Fitting a helical minibinder to a DUF6011 domain

A patch of exposed nonpolar side chains bordered by charged loops poses a double problem for a binder. It has to cover the oily center while offering partners to polar groups that would otherwise be content in water. The site studied here, on a DUF6011 domain-containing protein from Desulfosarcina variabilis, was of this kind, and the binder was a 68-residue helical minibinder. The structures and binding effects that follow may be plausible, but all were computed and none was measured.

Target sequence: MLQNPAQFIKAGKAIFTIQNVETGNRFTYKAKKADKDDVWFISVLNGPDNYSNYQYIGCLFGDDFRLTKKSKITRDAPSYKAFAWTWTRLQQNNLPFNVEIHHEGRCGRCGRRLTVPSSIETGYGEECAKIIGG

Starting binder sequence: QLDAYLSPEFFDRIIVFFRRNGASPDALAKARAARNGELTPEEYRRFMDEIDEHLDEARERDDAEANQ

The target's strands presented Val39, Phe41, Tyr56, Cys59 and Phe61, along with the basic Lys32 and Arg66. One neighboring loop carried the acidic Asp35, Asp37 and Asp38, and another carried Thr68, Lys69 and Lys70. The binder met this surface with its first and third helices. Every edit was made in the binder, and each design was compared with the parent sequence, meaning the best one found up to that point.

With Arg59Met in place, predicted binding fell. In the binder's third helix, Arg59 had rested against the target's Phe41 and Tyr56. Methionine kept that packing and also reached the target's Lys70, so the contacts alone did not explain the decline. One possibility is that arginine's flat, positively charged tip suited the aromatic rings better than a neutral chain did.

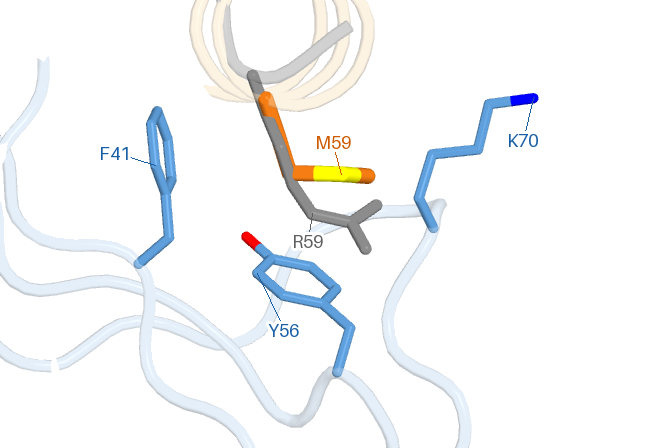
Arg59Met is shown with the target's Phe41, Tyr56 and Lys70, with the old side chain in gray, the new one in orange and target residues in blue. The close-ups each come from a single predicted structure, whose polar contacts are dashed; a bond that most other predictions lack is treated as absent in the text.

Carrying Arg20Glu and Glu53Ser, the modelled complex appeared less stable than that of the parent sequence. Arg20, in the first helix, had formed a salt bridge with the target's Asp37 and a hydrogen bond to the backbone of its Lys36. Glutamate lost both and set a negative charge beside Asp37. Binder position 53 had no lasting contact before or after, so the charge reversal was the likelier cause, although the edits were not separated.

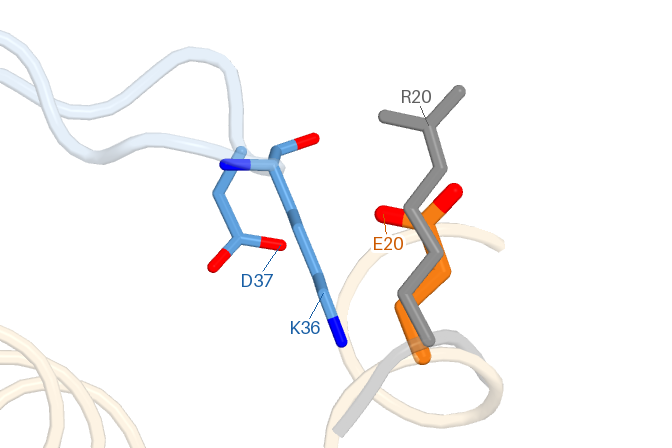
Arg20Glu is shown with the target's Lys36 and Asp37.

Asp56Tyr rendered the binder less potent in the prediction. From the third helix, Asp56 had hydrogen-bonded to the target's Thr68 and to the backbone of Lys69 and Lys70. The new ring lay against the target's own Tyr56 and Lys70 but made none of those bonds. The binder's Asp49 gained a salt bridge to the target's Lys69, while its Asp52 lost one to Arg66. Added packing apparently could not replace a small carboxylate fitted to the loop.

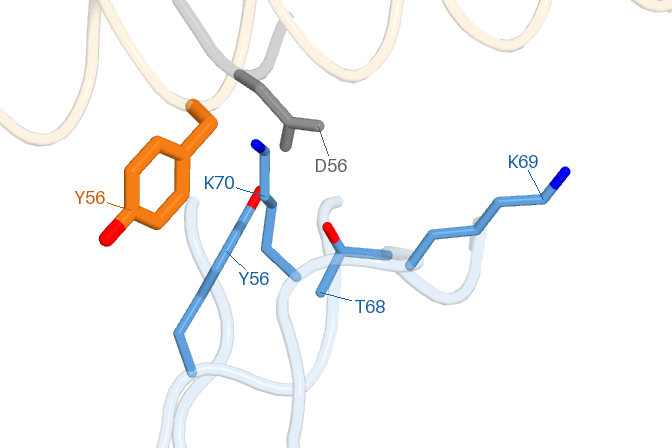
Asp56Tyr is shown with the target's Tyr56, Thr68, Lys69 and Lys70.

With Ala58Asp and Arg59Glu in place, predicted binding fell sharply. The binder's Ala58 had only grazed the target's Phe41, while Arg59 had covered Phe41 and Tyr56. No reliable bound arrangement emerged, so the new contacts were unknown. Adjacent carboxylates would plausibly be costly to strip of water against aromatic rings, but neither edit could be blamed individually.

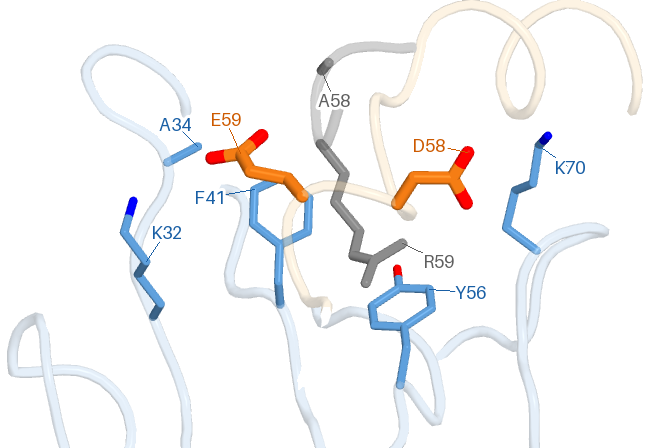
Ala58Asp and Arg59Glu are laid onto the parent's pose near the target's Lys32, Ala34, Phe41, Tyr56 and Lys70.

Carrying Arg13Tyr and Arg20Trp, the computed complex appeared far less stable than the parent's. Arg13, in the first helix, had paired with the target's Asp38 while lying across Phe61 and Gly62, and Arg20 had paired with Asp37. The design could not be placed on the target with confidence. Aromatic rings offered bulk without positive charge, which probably left the acidic loop short of partners.

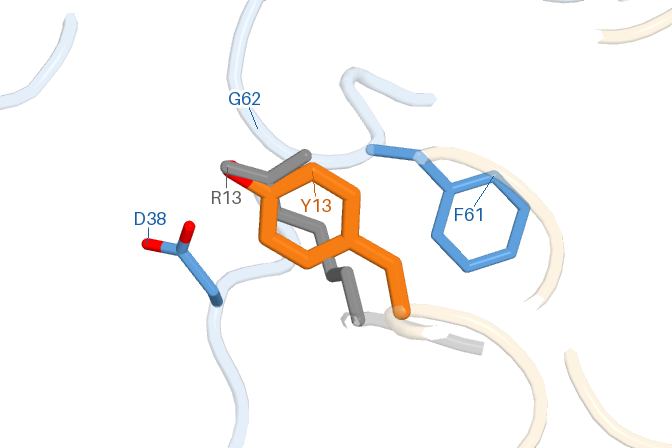
Arg13Tyr is shown with the target's Asp38, Phe61 and Gly62.

Asp56Leu with Glu60Gln made the binder much less potent, as modelled. Leucine is close to aspartate in size but its side chain cannot accept hydrogen bonds from the target's Thr68 loop. Glutamine removed the charge that had paired the binder's Glu60, one turn along the helix, with the target's Lys70. The binding geometry was left uncertain, perhaps because the third helix had given up so much of its polar hold on that loop.

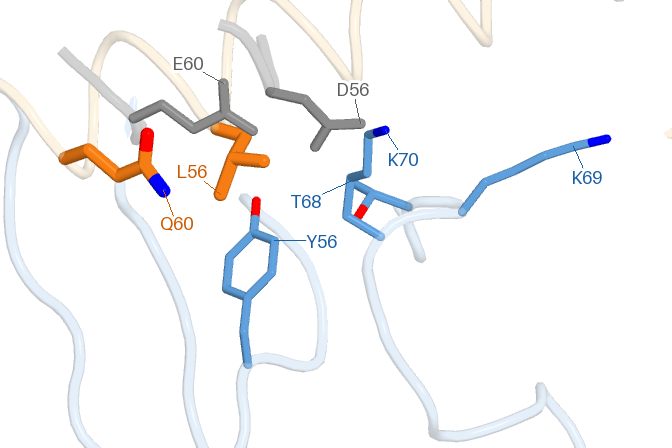
Asp56Leu and Glu60Gln are shown with the target's Tyr56, Thr68, Lys69 and Lys70.

With Arg20Ile in place, binding was predicted to weaken. The short, branched isoleucine only brushed the target's Lys36 and Asp37, where arginine had made its backbone hydrogen bond and salt bridge. Unlike the earlier glutamate, it brought no repelling charge to Asp37, and it came as a single edit. Losing arginine's reach and charge therefore seemed costly in itself.

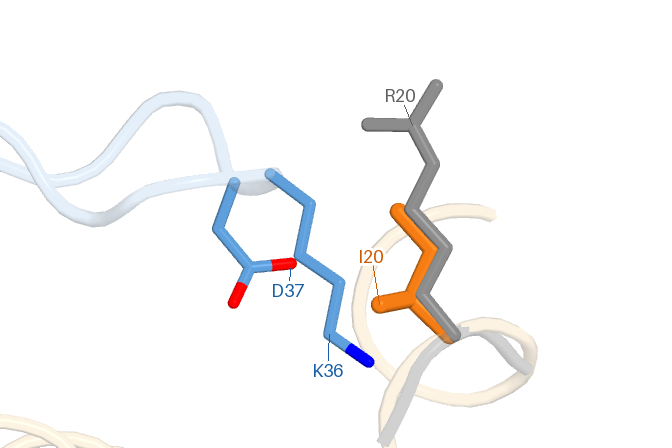
Arg20Ile is shown with the target's Lys36 and Asp37.

Carrying Arg20Trp and Asp56Tyr, the predicted complex appeared much less stable than the parent's. For all its size, tryptophan scarcely met the target's Lys36 and Asp37, and tyrosine again traded hydrogen bonds for packing on the target's Tyr56 and Lys70. The binder's Arg13 switched from the target's Asp38 to Asp64, and its Glu60 let go of Lys70. The drop exceeded that for Asp56Tyr alone, suggesting that the costs at the two loops added up.

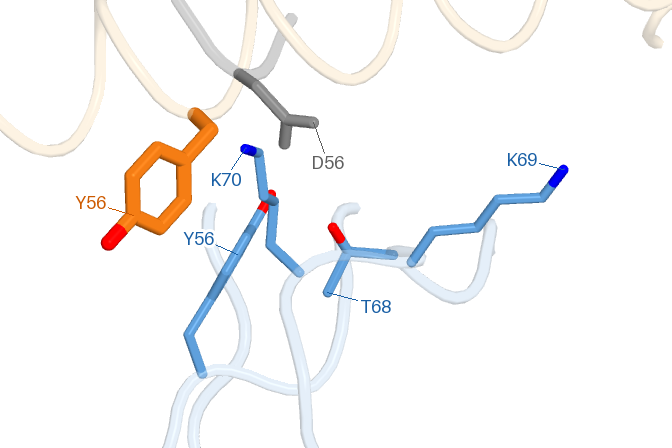
Asp56Tyr is shown with the target's Tyr56, Thr68, Lys69 and Lys70.

Tyr5His with Asp56Glu left the binder far less potent in the computation. Tyr5, in a loop near the binder's start, had hydrogen-bonded to the target's Arg66, which the shorter histidine might not reach. Glutamate kept the charge at binder position 56 but lengthened the side chain by a carbon, possibly overshooting the Thr68 loop. With no trustworthy pose to inspect, both explanations remained conjecture.

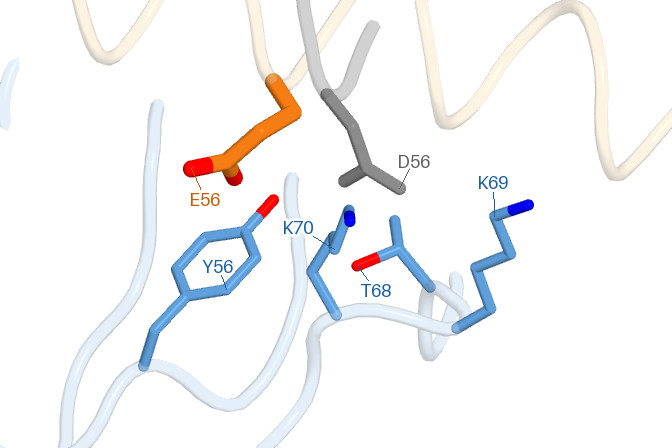
Asp56Glu is shown with the target's Tyr56, Thr68, Lys69 and Lys70.

With Phe17Trp in place, predicted binding rose. Phe17, in the first helix, had packed against the target's Asp37, Val39 and Phe61. Tryptophan gave up Val39 but kept the others and hydrogen-bonded to Asp37, as its ring NH allows. The binder's Asn21 lost its own bond to Asp37, and Arg20 lost its backbone bond. A ring with a polar edge plausibly suited this boundary between oily and acidic surface, and the design became the parent sequence.

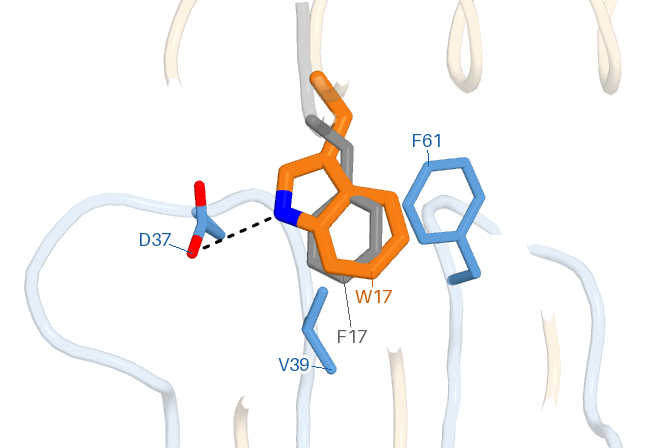
Phe17Trp is shown with the target's Asp37, Val39 and Phe61.

Carrying Arg13Ser and Ile14Val, the modelled complex appeared less stable than that of the new parent. Both smaller side chains still touched the target's Phe61, but serine lost the salt bridge to Asp38 and the contact with Gly62. The missing charge was the most visible explanation, though valine's thinner cover of Phe61 could also have contributed.

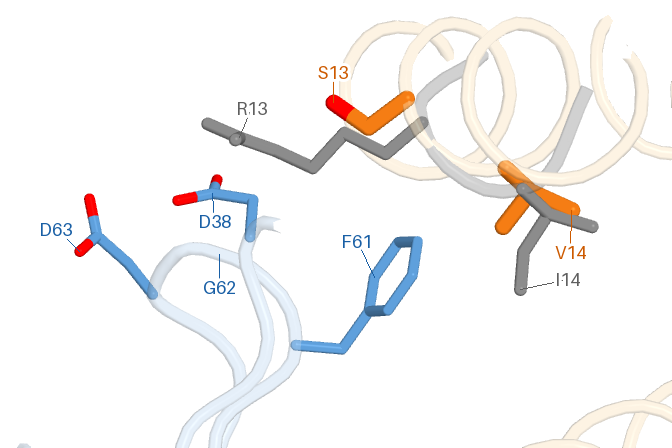
Arg13Ser and Ile14Val are shown with the target's Asp38, Phe61, Gly62 and Asp63.

Ile14Leu with Pro25Ala rendered the binder more potent in the prediction. Leucine sat against the target's Phe61 as isoleucine had, and position 25, in the binder's second helix, had no persistent target contact either way. The contacts did not account for the gain. Leucine and alanine both favor helices more than the residues they replaced, so a steadier fold was one possible reason. Both edits joined Trp17 in the parent sequence.

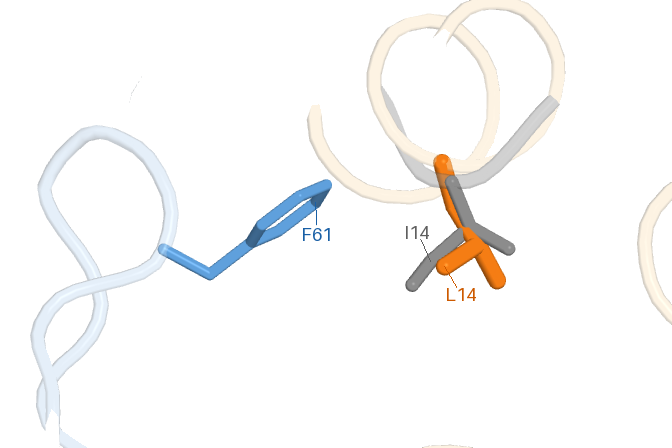
Ile14Leu is shown with the target's Phe61.

With Trp17Lys in place, predicted binding dropped steeply. The tryptophan had covered the target's Phe61 and bonded to Asp37, and without it no dependable pose was found. Lysine might have seemed a natural partner for Asp37, but it lacks the broad nonpolar face that phenylalanine and tryptophan share. That face probably mattered more here than complementary charge.

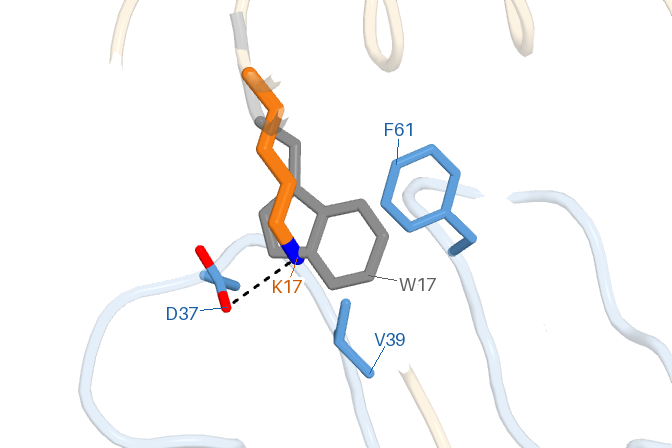
Trp17Lys is shown with the target's Asp37, Val39 and Phe61.

Carrying Asp62Asn, the computed complex appeared less stable than the parent's. Late in the third helix, Asp62 had formed a salt bridge with the target's Lys32 while sitting near the like-charged Asp35. Asparagine kept the packing on the target's Phe41 but removed both the attraction and the repulsion. The salt bridge was apparently worth more than the repulsion cost.

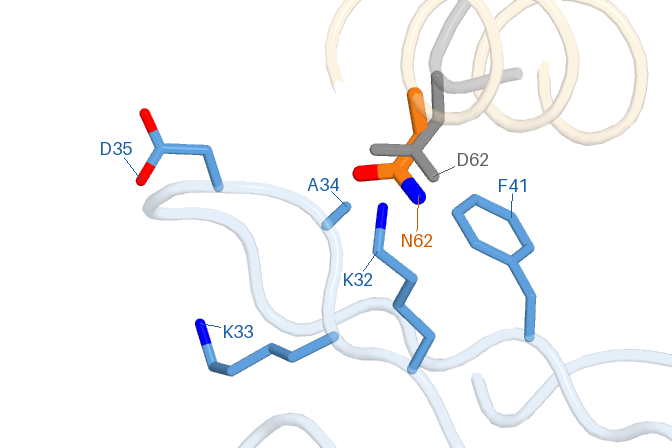
Asp62Asn is shown with the target's Lys32, Lys33, Ala34, Asp35 and Phe41.

Leu55Asn made the binder far less potent, as modelled. Leu55 had projected from the third helix onto the target's Val39, Cys59 and Phe61, at the nonpolar center of the site. The edited binder found no well-defined position on the target. An amide buried there would likely shed its water without finding hydrogen-bond partners in return.

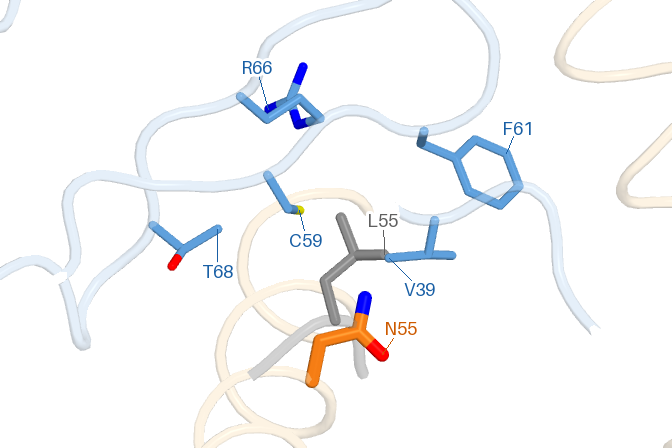
Leu55Asn is laid onto the parent's pose near the target's Val39, Cys59, Phe61, Arg66 and Thr68.

With Trp17Phe and Leu55Phe in place, predicted binding stayed about level. Phe17 regained the target's Val39, and the binder's Asn21 took back the hydrogen bond to Asp37. Phe55 kept leucine's contacts and extended to the target's Arg66. The center thus seemed to accept a larger nonpolar side chain, although opposing effects of the edits could have cancelled. The parent sequence was retained.

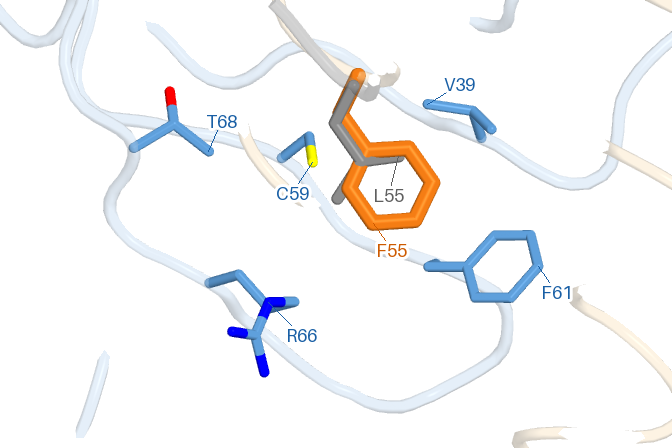
Leu55Phe is shown with the target's Val39, Cys59, Phe61, Arg66 and Thr68.

Carrying Arg13Leu and Asp56Glu, the predicted complex appeared far less stable than the parent's. Leucine kept contact with the target's Phe61 but lost Gly62 and the salt bridge to Asp38. Glutamate still touched the target's Lys70, yet it made no hydrogen bond to Thr68 or the loop backbone. The blame could not be divided, but the model suggested that charge alone did not reproduce aspartate's fit.

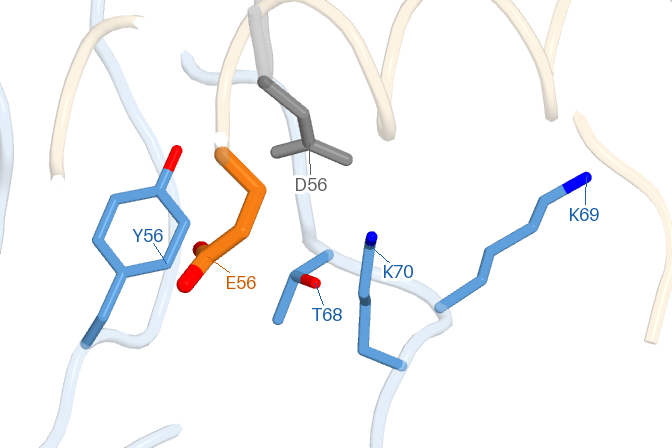
Asp56Glu is shown with the target's Tyr56, Thr68, Lys69 and Lys70.

Trp17Phe with Leu39Met rendered the binder more potent in the prediction. Phe17 again packed on the target's Asp37, Val39 and Phe61, and the binder's Asn21 recovered its bond to Asp37, while Leu55 slipped off Val39. Binder position 39 lay in a loop and made no sustained target contact with either side chain. Since tryptophan had earlier outperformed phenylalanine, the gain may have depended on the surrounding sequence, but the contacts did not settle it. Both edits were kept.

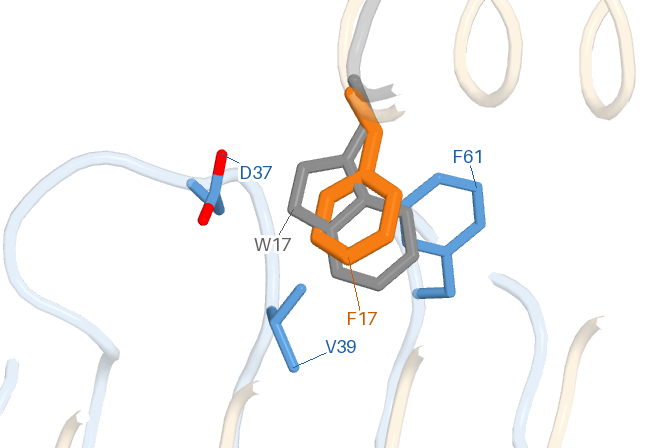
Trp17Phe is shown with the target's Asp37, Val39 and Phe61.

That design was the best overall, with a confidently modelled interface and far better predicted binding than the start. Because position 17 had returned to phenylalanine, it differed from the start only by Ile14Leu, Pro25Ala and Leu39Met, and of these only Leu14 had steady contact with the target.

Final binder sequence: QLDAYLSPEFFDRLIVFFRRNGASADALAKARAARNGEMTPEEYRRFMDEIDEHLDEARERDDAEANQ

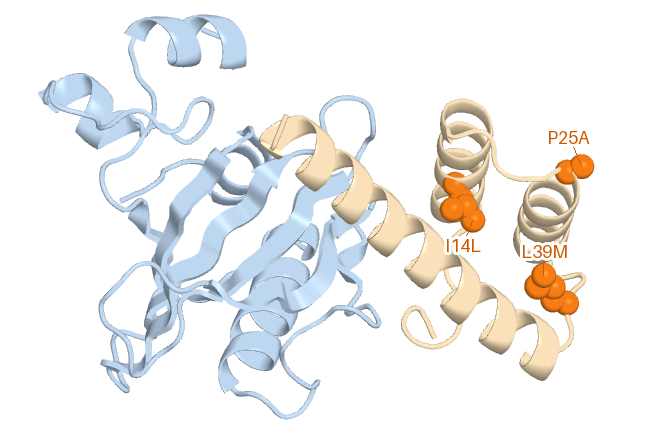
The final complex is shown with the target in pale blue, the binder in pale orange and the side chains that differ from the start as orange spheres.

The predictions favored nonpolar cover for the target's Val39, Cys59 and Phe61. On the binder, that meant an aromatic ring at position 17 and leucine, or possibly phenylalanine, at 55, with Phe10 and Leu14 alongside. Around this center they favored arginines at 13 and 20 facing the target's Asp38 and Asp37, arginine at 59 over its Phe41 and Tyr56, and aspartate at 62 facing Lys32. At binder position 56 they favored the short aspartate, bonded to the target's Thr68 loop, with Asp52 and Glu60 pairing nearby with the target's Arg66 and Lys70. The evidence for positions 13 and 60 came only from paired edits, and positions 10 and 52 went untested. The predictions disfavored lysine at 17, a polar amide at 55, acids together at 58 and 59, and trading the charged partners of the loops for nonpolar bulk.